Target, a DUF4468 domain-containing protein from Flavobacterium (the sequence may be one domain of it): MKFTFTIFLFLCTVLAFAQPKLEMTSKGFTPIELPTPNKPNEKLIEASKSWAAFYNKQGYDVYDVTESSLKIDALKKNAYLFRNLGETFSYDITYTLNIVFNADKTYKLQFSVKQIYLKGTPVKTTIPDFFMPDGNLKEDFSDVKPTLEDTANKIAVSFSNFIVN
Starting design, a 77-residue minibinder: MRLSDRYTPEEYLEEAREYAERFARANKAARRGDEEALEEAIVARGLFYMYFGPIRGELGERLREVFLREVERVERE

The site on the target mixes greasy and charged ground. Strand residues F82, F89 and Y91, with F130 and F141 nearby, offer aromatic surface, while loop residues K119 and K124 add positive charge and E87, D129 and D140 add negative charge. The binder meets it with its opening loop, its first helix, its second helix and the loop that follows. Every structure here is a computed model, and every verdict on binding is a prediction drawn from how that modelled interface was judged, not a measurement. The working design means the best one so far, at first the starting design.

The first mutant carried two replacements, E39L in the second helix and G53P in the loop after it, and it was predicted to bind far more weakly than the working design, which stayed unchanged. E39 had lain against the target's K119, a pairing of opposite charges, and G53 had only grazed D140. The mutant's model gave no dependable placement, so its new contacts can't be read. Leucine's lack of charge opposite K119 may have contributed, but the pair was not separated.

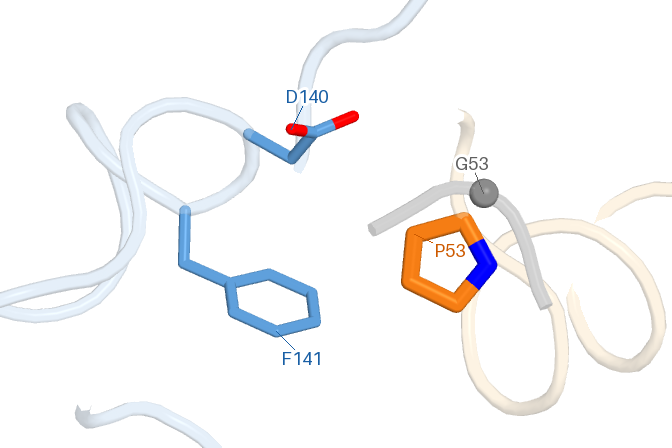
G53P near the target's D140 and F141, with the old side chain in gray, the new one in orange and the target's residues in blue. Throughout, dashed lines are the polar contacts of just the one model drawn; the text goes by what most predictions agree on, which may be fewer bonds.

The next mutant had one replacement, I42Y, in the second helix, and the prediction was tighter binding, so it became the working design. I42 had rested against the target's F89 and K119. Y42 kept both, reached L118 as well, and its side chain formed a hydrogen bond with the backbone of S90. A likely reason is that tyrosine joins an aromatic ring, suited to F89, with a polar hydroxyl that isoleucine lacks.

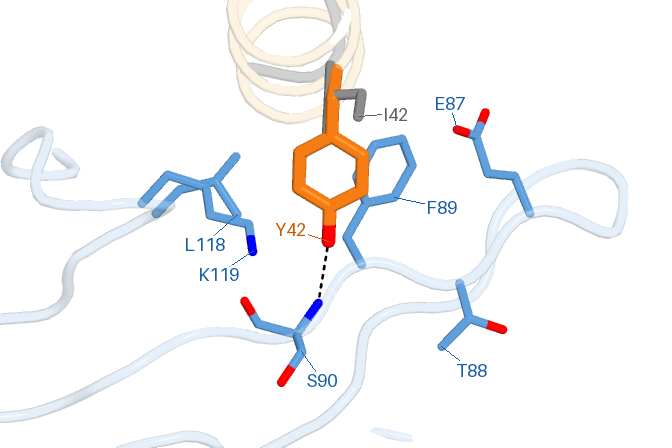
I42Y beside the target's F89, S90, L118 and K119.

Y19F, in the first helix, and G53F, in the loop after the second, were tried together. This mutant was expected to bind more weakly, and the working design was kept. Y19 had touched the target's K124 only lightly, and F19 held no lasting contact. F53 gained a new neighbor in the target's L85, but elsewhere the binder's M50 lost its contact with F130. The new contact evidently did not make up for the rest, though the model doesn't show which replacement cost more.

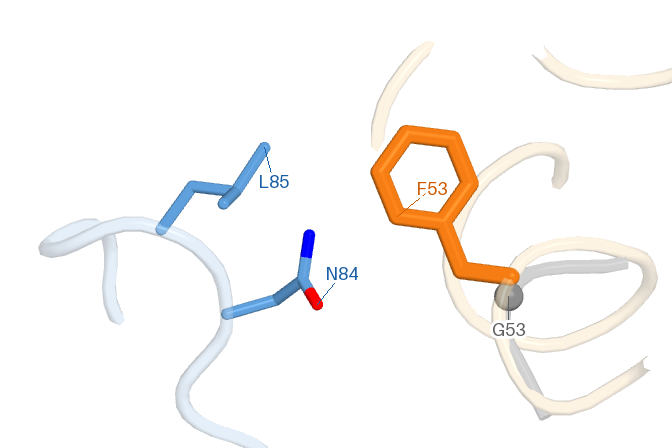
G53F beside the target's N84 and L85.

Another mutant paired L47K with Y49H, both in the second helix. Its predicted binding was far weaker, and neither replacement was carried forward. L47 had nestled against the target's L118 and V123, and Y49 against F82, N84 and F89. With both changed, the model no longer settled on a trustworthy arrangement. Putting a charged lysine where leucine had met two greasy residues is a plausible part of the trouble, but the effect of Y49H can't be told apart from it.

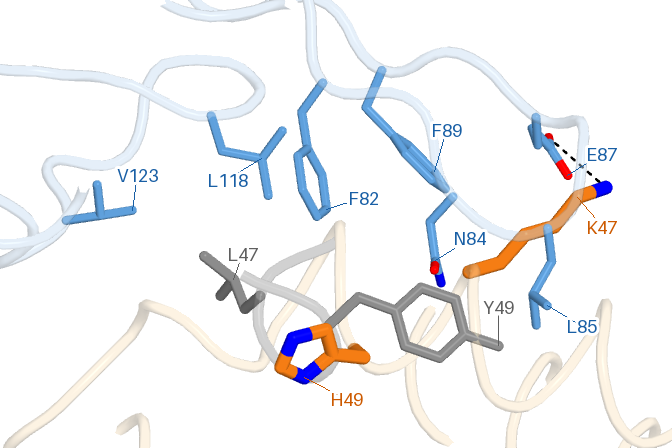
Y49H and L47K among the target's F82, N84, F89, L118 and V123.

R45Y and M50L, also in the second helix, came next as a pair, and the mutant was predicted to bind far more weakly, leaving the working design in place. R45 had formed a salt bridge with the target's E87 and lain along F89. M50 had sat amid a broad group: Y80, F82, Y91, V123, T125, F130 and F141. No reliable pose came out of the mutant's model. Tyrosine cannot supply the positive charge that answered E87, which may explain part of the loss; the share due to M50L is unknown.

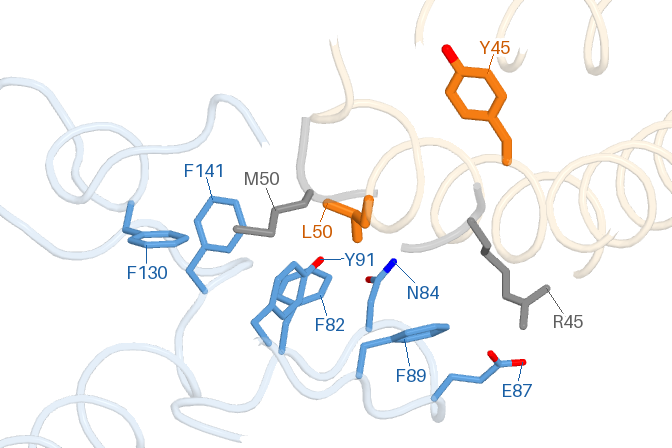
M50L and R45Y near the target's F82, E87, F89, Y91, F130 and F141.

Y12M, in the first helix, was combined with Y51E, in the second. The computed result was tighter binding, and the mutant became the working design. Residue 12 had no lasting contact with the target before or after. Y51 had touched the target's V123 and K124, its side chain hydrogen-bonded to K124's backbone. E51 kept that bond and its contact with K124 but let go of V123. In the opening loop, M1 gained a backbone hydrogen bond to T126, R2 met P128 and L3 met K124, while L47 lost L118. Glutamate's negative charge suits a lysine neighbor, a reasonable explanation, though the two replacements were never tested apart.

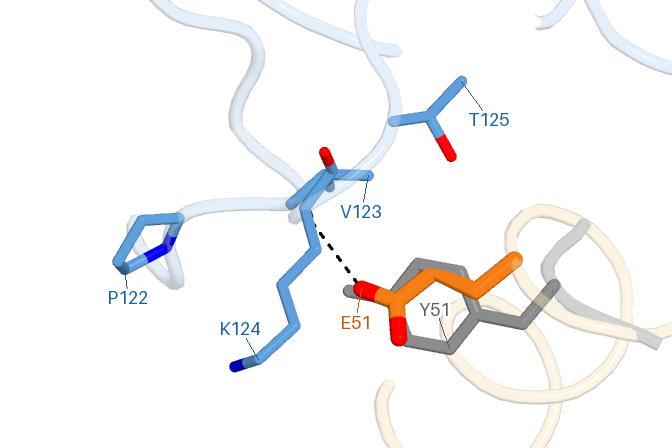
Y51E beside the target's V123 and K124.

The following mutant joined L3F, in the opening loop, to Y42K, in the second helix. It was predicted to bind more weakly, so Y42 and L3 both stayed. F3 kept its contact with the target's K124 and its backbone hydrogen bond to D129, but no longer lay against D129. K42 gave up L118, K119 and the bond to S90's backbone, turning to E87, F89 and the backbone of T88. R22 gained a hydrogen bond to T121, and V43 and L47 both reached L118, while M1 lost its bond to T126 and R2 its contact with P128. Lysine near K119 sets like charges close together, one possible cost of the pair.

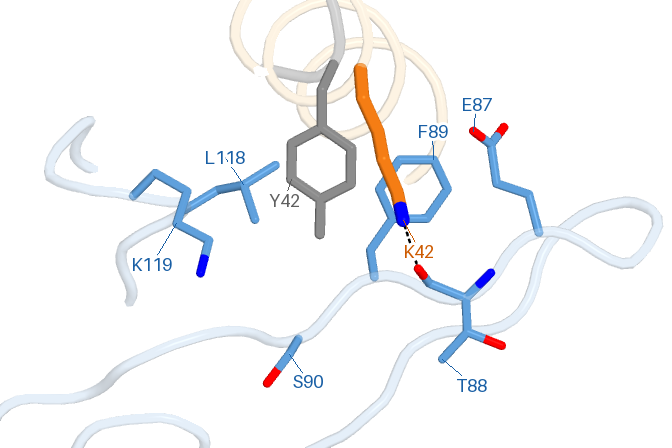
Y42K beside the target's E87, T88, F89, S90, L118 and K119.

L3Q and R6K, both in the opening loop, were then changed together, and weaker binding was the prediction; the working design stood. Q3 held the backbone hydrogen bond to the target's D129 but lost the side-chain contacts with K124 and D129. K6 kept the salt bridge with D129 and gained a hydrogen bond to T126, yet gave up its bond to K124's backbone. M1 also lost T126, and R2 lost its bonds to the backbones of P128 and F131. Lysine keeps arginine's charge but has fewer groups for hydrogen bonding, which may be why the loop held on less well.

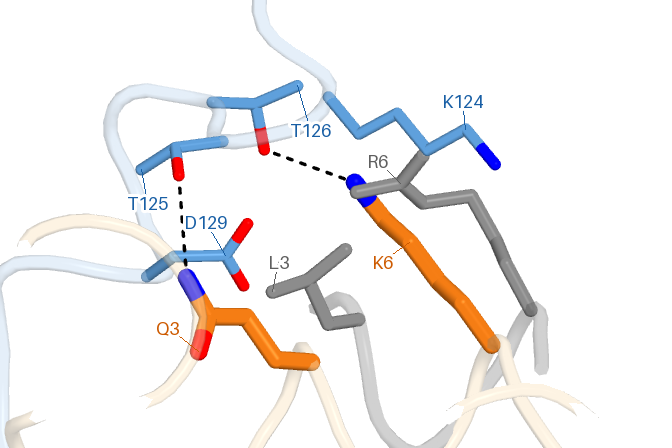
L3Q and R6K near the target's K124, T126 and D129.

V43F, in the second helix, was tested alone. Its predicted binding was far weaker, and V43 was retained. The valine had rested against the target's K119; the phenylalanine touched both K119 and L118. Its neighbors shifted, however: E39 lost K119, and Y42 lost L118 and exchanged its bond to S90's backbone for one to T88's. L47 gained L118 and E51 gained V123. The larger ring probably crowded the residues around it, so more contact at position 43 came with poorer contact beside it.

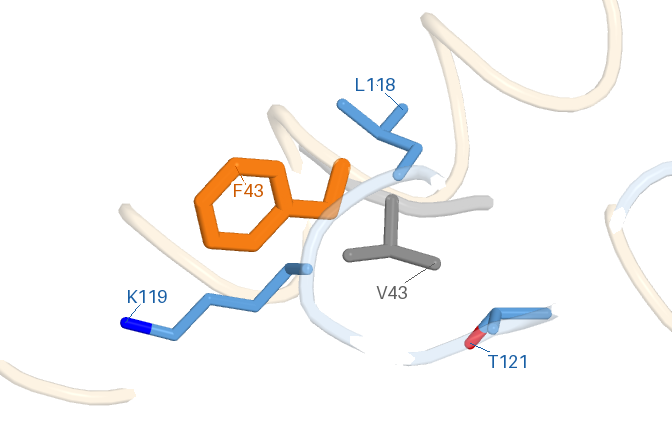
V43F beside the target's L118, K119 and T121.

Y7W, in the opening loop, and V43Q, in the second helix, made up another mutant, again predicted to bind far more weakly and not carried forward. W7 met the target's K124 just as Y7 had. Q43 looked well served, staying against K119 while its side chain formed hydrogen bonds with T121 and with the backbones of L118 and K119. L47 gained L118 but lost V123, E51 gained V123, E15 lost its contact with K124, and M50 lost F130. These contacts don't account for so large a drop, and the two replacements can't be separated.

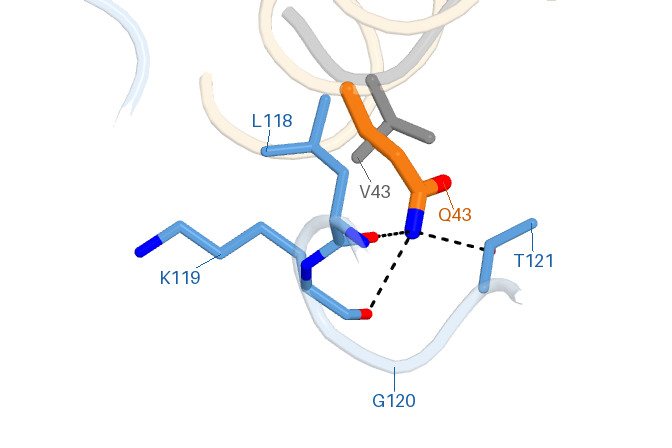
V43Q beside the target's L118, K119 and T121.

E15Y and E18R, both in the first helix, were introduced together. This mutant was predicted to bind more tightly and became the working design. E15 had held a salt bridge with the target's K124; Y15 lost it but still lay against that lysine. Residue 18 had no lasting contact with the target in either form. Around them, Y19 gained a hydrogen bond to K124, and E51 took up a salt bridge with it. K124 thus kept a negative partner, which may be why losing E15 was tolerated, although the gain belongs to the pair.

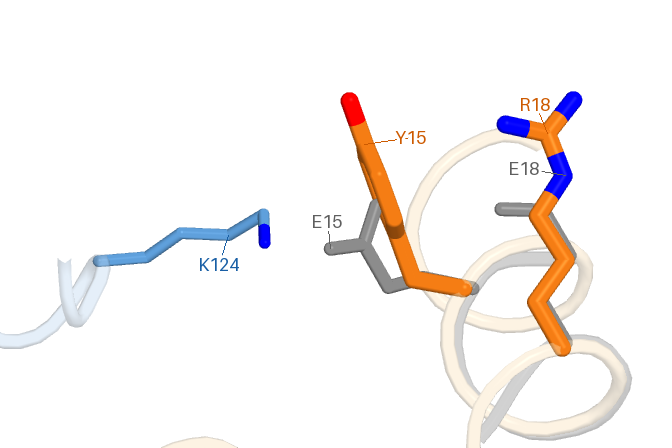
E15Y and E18R near the target's K124.

R45L, in the second helix, was paired with R56E, in the loop beyond it, and the predicted binding fell far below that of the working design, which was kept. R45's salt bridge with the target's E87 was gone, and L45 only brushed F89. R56 had formed a salt bridge with D140, whereas E56 made no lasting contact. Both replacements removed a positive charge that had faced a negative one, a likely cause of the loss, though not one that can be divided between them.

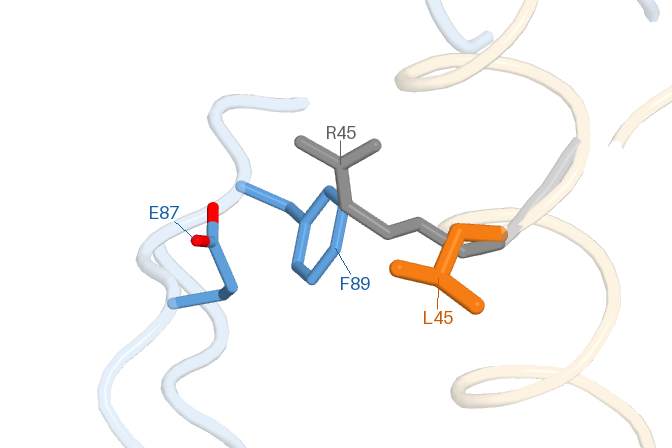
R45L beside the target's E87 and F89.

R6V, in the opening loop, was a single replacement, and it was predicted to bind far more weakly, so R6 remained. The arginine's side chain had bonded to the backbone of the target's K124 and formed a salt bridge with D129. V6 kept no lasting contact at all, and at a distance R45 lost some of its contact with E87. Valine has neither charge nor hydrogen-bonding groups in its side chain, which fits the loss of both interactions.

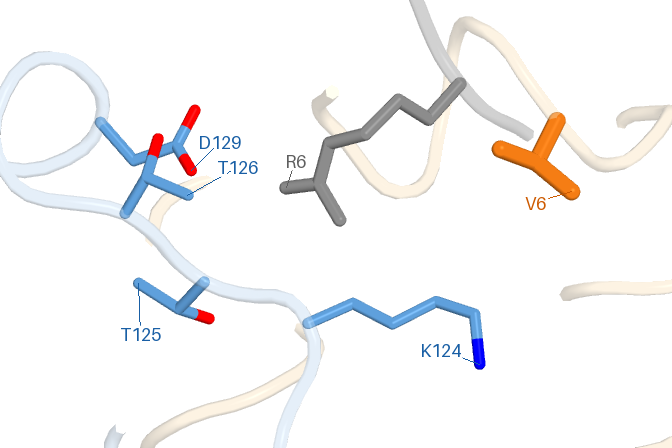
R6V near the target's K124, T126 and D129.

R6N and Y42L were tried as a pair, one in the opening loop and one in the second helix. Far weaker binding was predicted, and the working design did not change. R6 had its bonds to the target's K124 and D129, while Y42 lay against F89, L118 and K119 and bonded to S90's backbone. The mutant's model placed neither new residue convincingly. Asparagine is polar but uncharged, so it could not replace the salt bridge to D129, a probable factor alongside whatever Y42L cost.

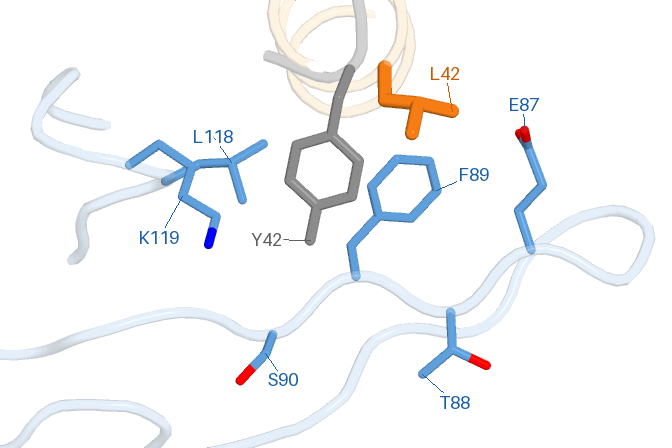
Y42L beside the target's F89, S90, L118 and K119.

Y49L and M50R, neighbors in the second helix, were replaced together, and the mutant was predicted to bind far more weakly; Y49 and M50 stayed. Y49 had rested against the target's F82, N84 and F89, and M50 against Y80, F82, Y91, T125, F130 and F141. No settled pose emerged. A charged arginine is poorly suited to M50's mostly aromatic surroundings, which may have weighed heavily, but Y49L was not tested separately.

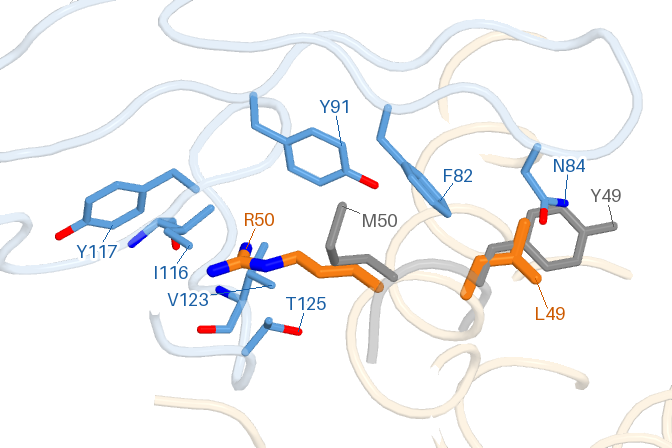
M50R and Y49L near the target's F82, N84, Y91, V123 and T125.

R45F, in the second helix, was made on its own, and the predicted binding was far weaker, so the arginine was kept. R45 had lain along the target's E87 and F89 and formed a salt bridge with E87. F45 only skimmed F89 and had no partner in E87. An aromatic ring might have been expected to suit F89, but the lost charge seems to have mattered more.

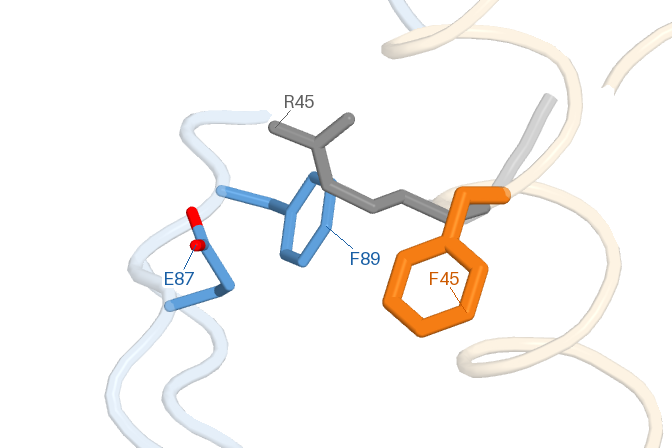
R45F beside the target's E87 and F89.

The best design overall was the mutant that brought in E15Y and E18R, which also carried I42Y, Y12M and Y51E. It is predicted to bind far more tightly than the starting design.
Best design: MRLSDRYTPEEMLEYARRYAERFARANKAARRGDEEALEEAYVARGLFYMEFGPIRGELGERLREVFLREVERVERE

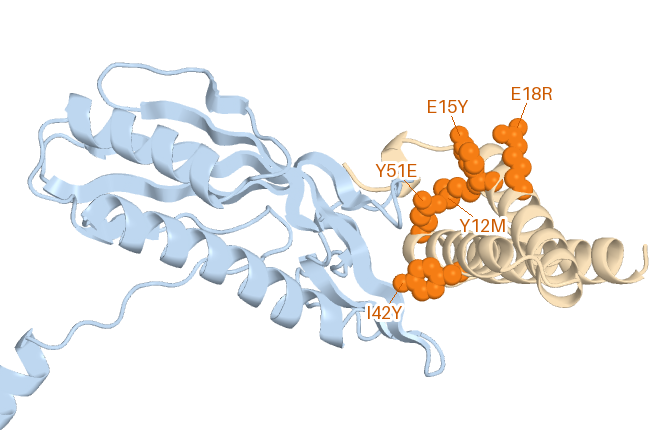
The whole complex, with the target in pale blue, the binder in pale orange and the side chains that differ from the starting design as orange spheres.

The predictions favor a binder that answers this target's charges and fills its greasy ground with side chains of the right size. Position 45 wants arginine, facing E87 and F89: phenylalanine alone was far worse, and tyrosine and leucine did no better in pairs. Position 6 also wants arginine, for D129 and the backbone of K124; valine alone was far worse, while lysine and asparagine appeared only in losing pairs. Position 42 favors tyrosine, which alone improved on isoleucine by adding a polar bond to its greasy contacts. Position 43 favors a small valine, since phenylalanine alone was far worse and glutamine failed in company.

Other lessons are less certain. L47, Y49 and M50 seem to belong against the greasy surface, and every pair that altered them did badly, most plainly when a charge was brought in. Glutamate at 51 looks well matched to K124, and tyrosine at 15 works beside it, but each arrived with a second replacement. E39, R56, L3 and G53 are best left alone on present evidence, all of it from pairs. The things to avoid are giving up a charge that faces an opposite one, placing charge in the aromatic pocket, and trusting added contacts by themselves, since V43F gained one and was still predicted to bind far more weakly.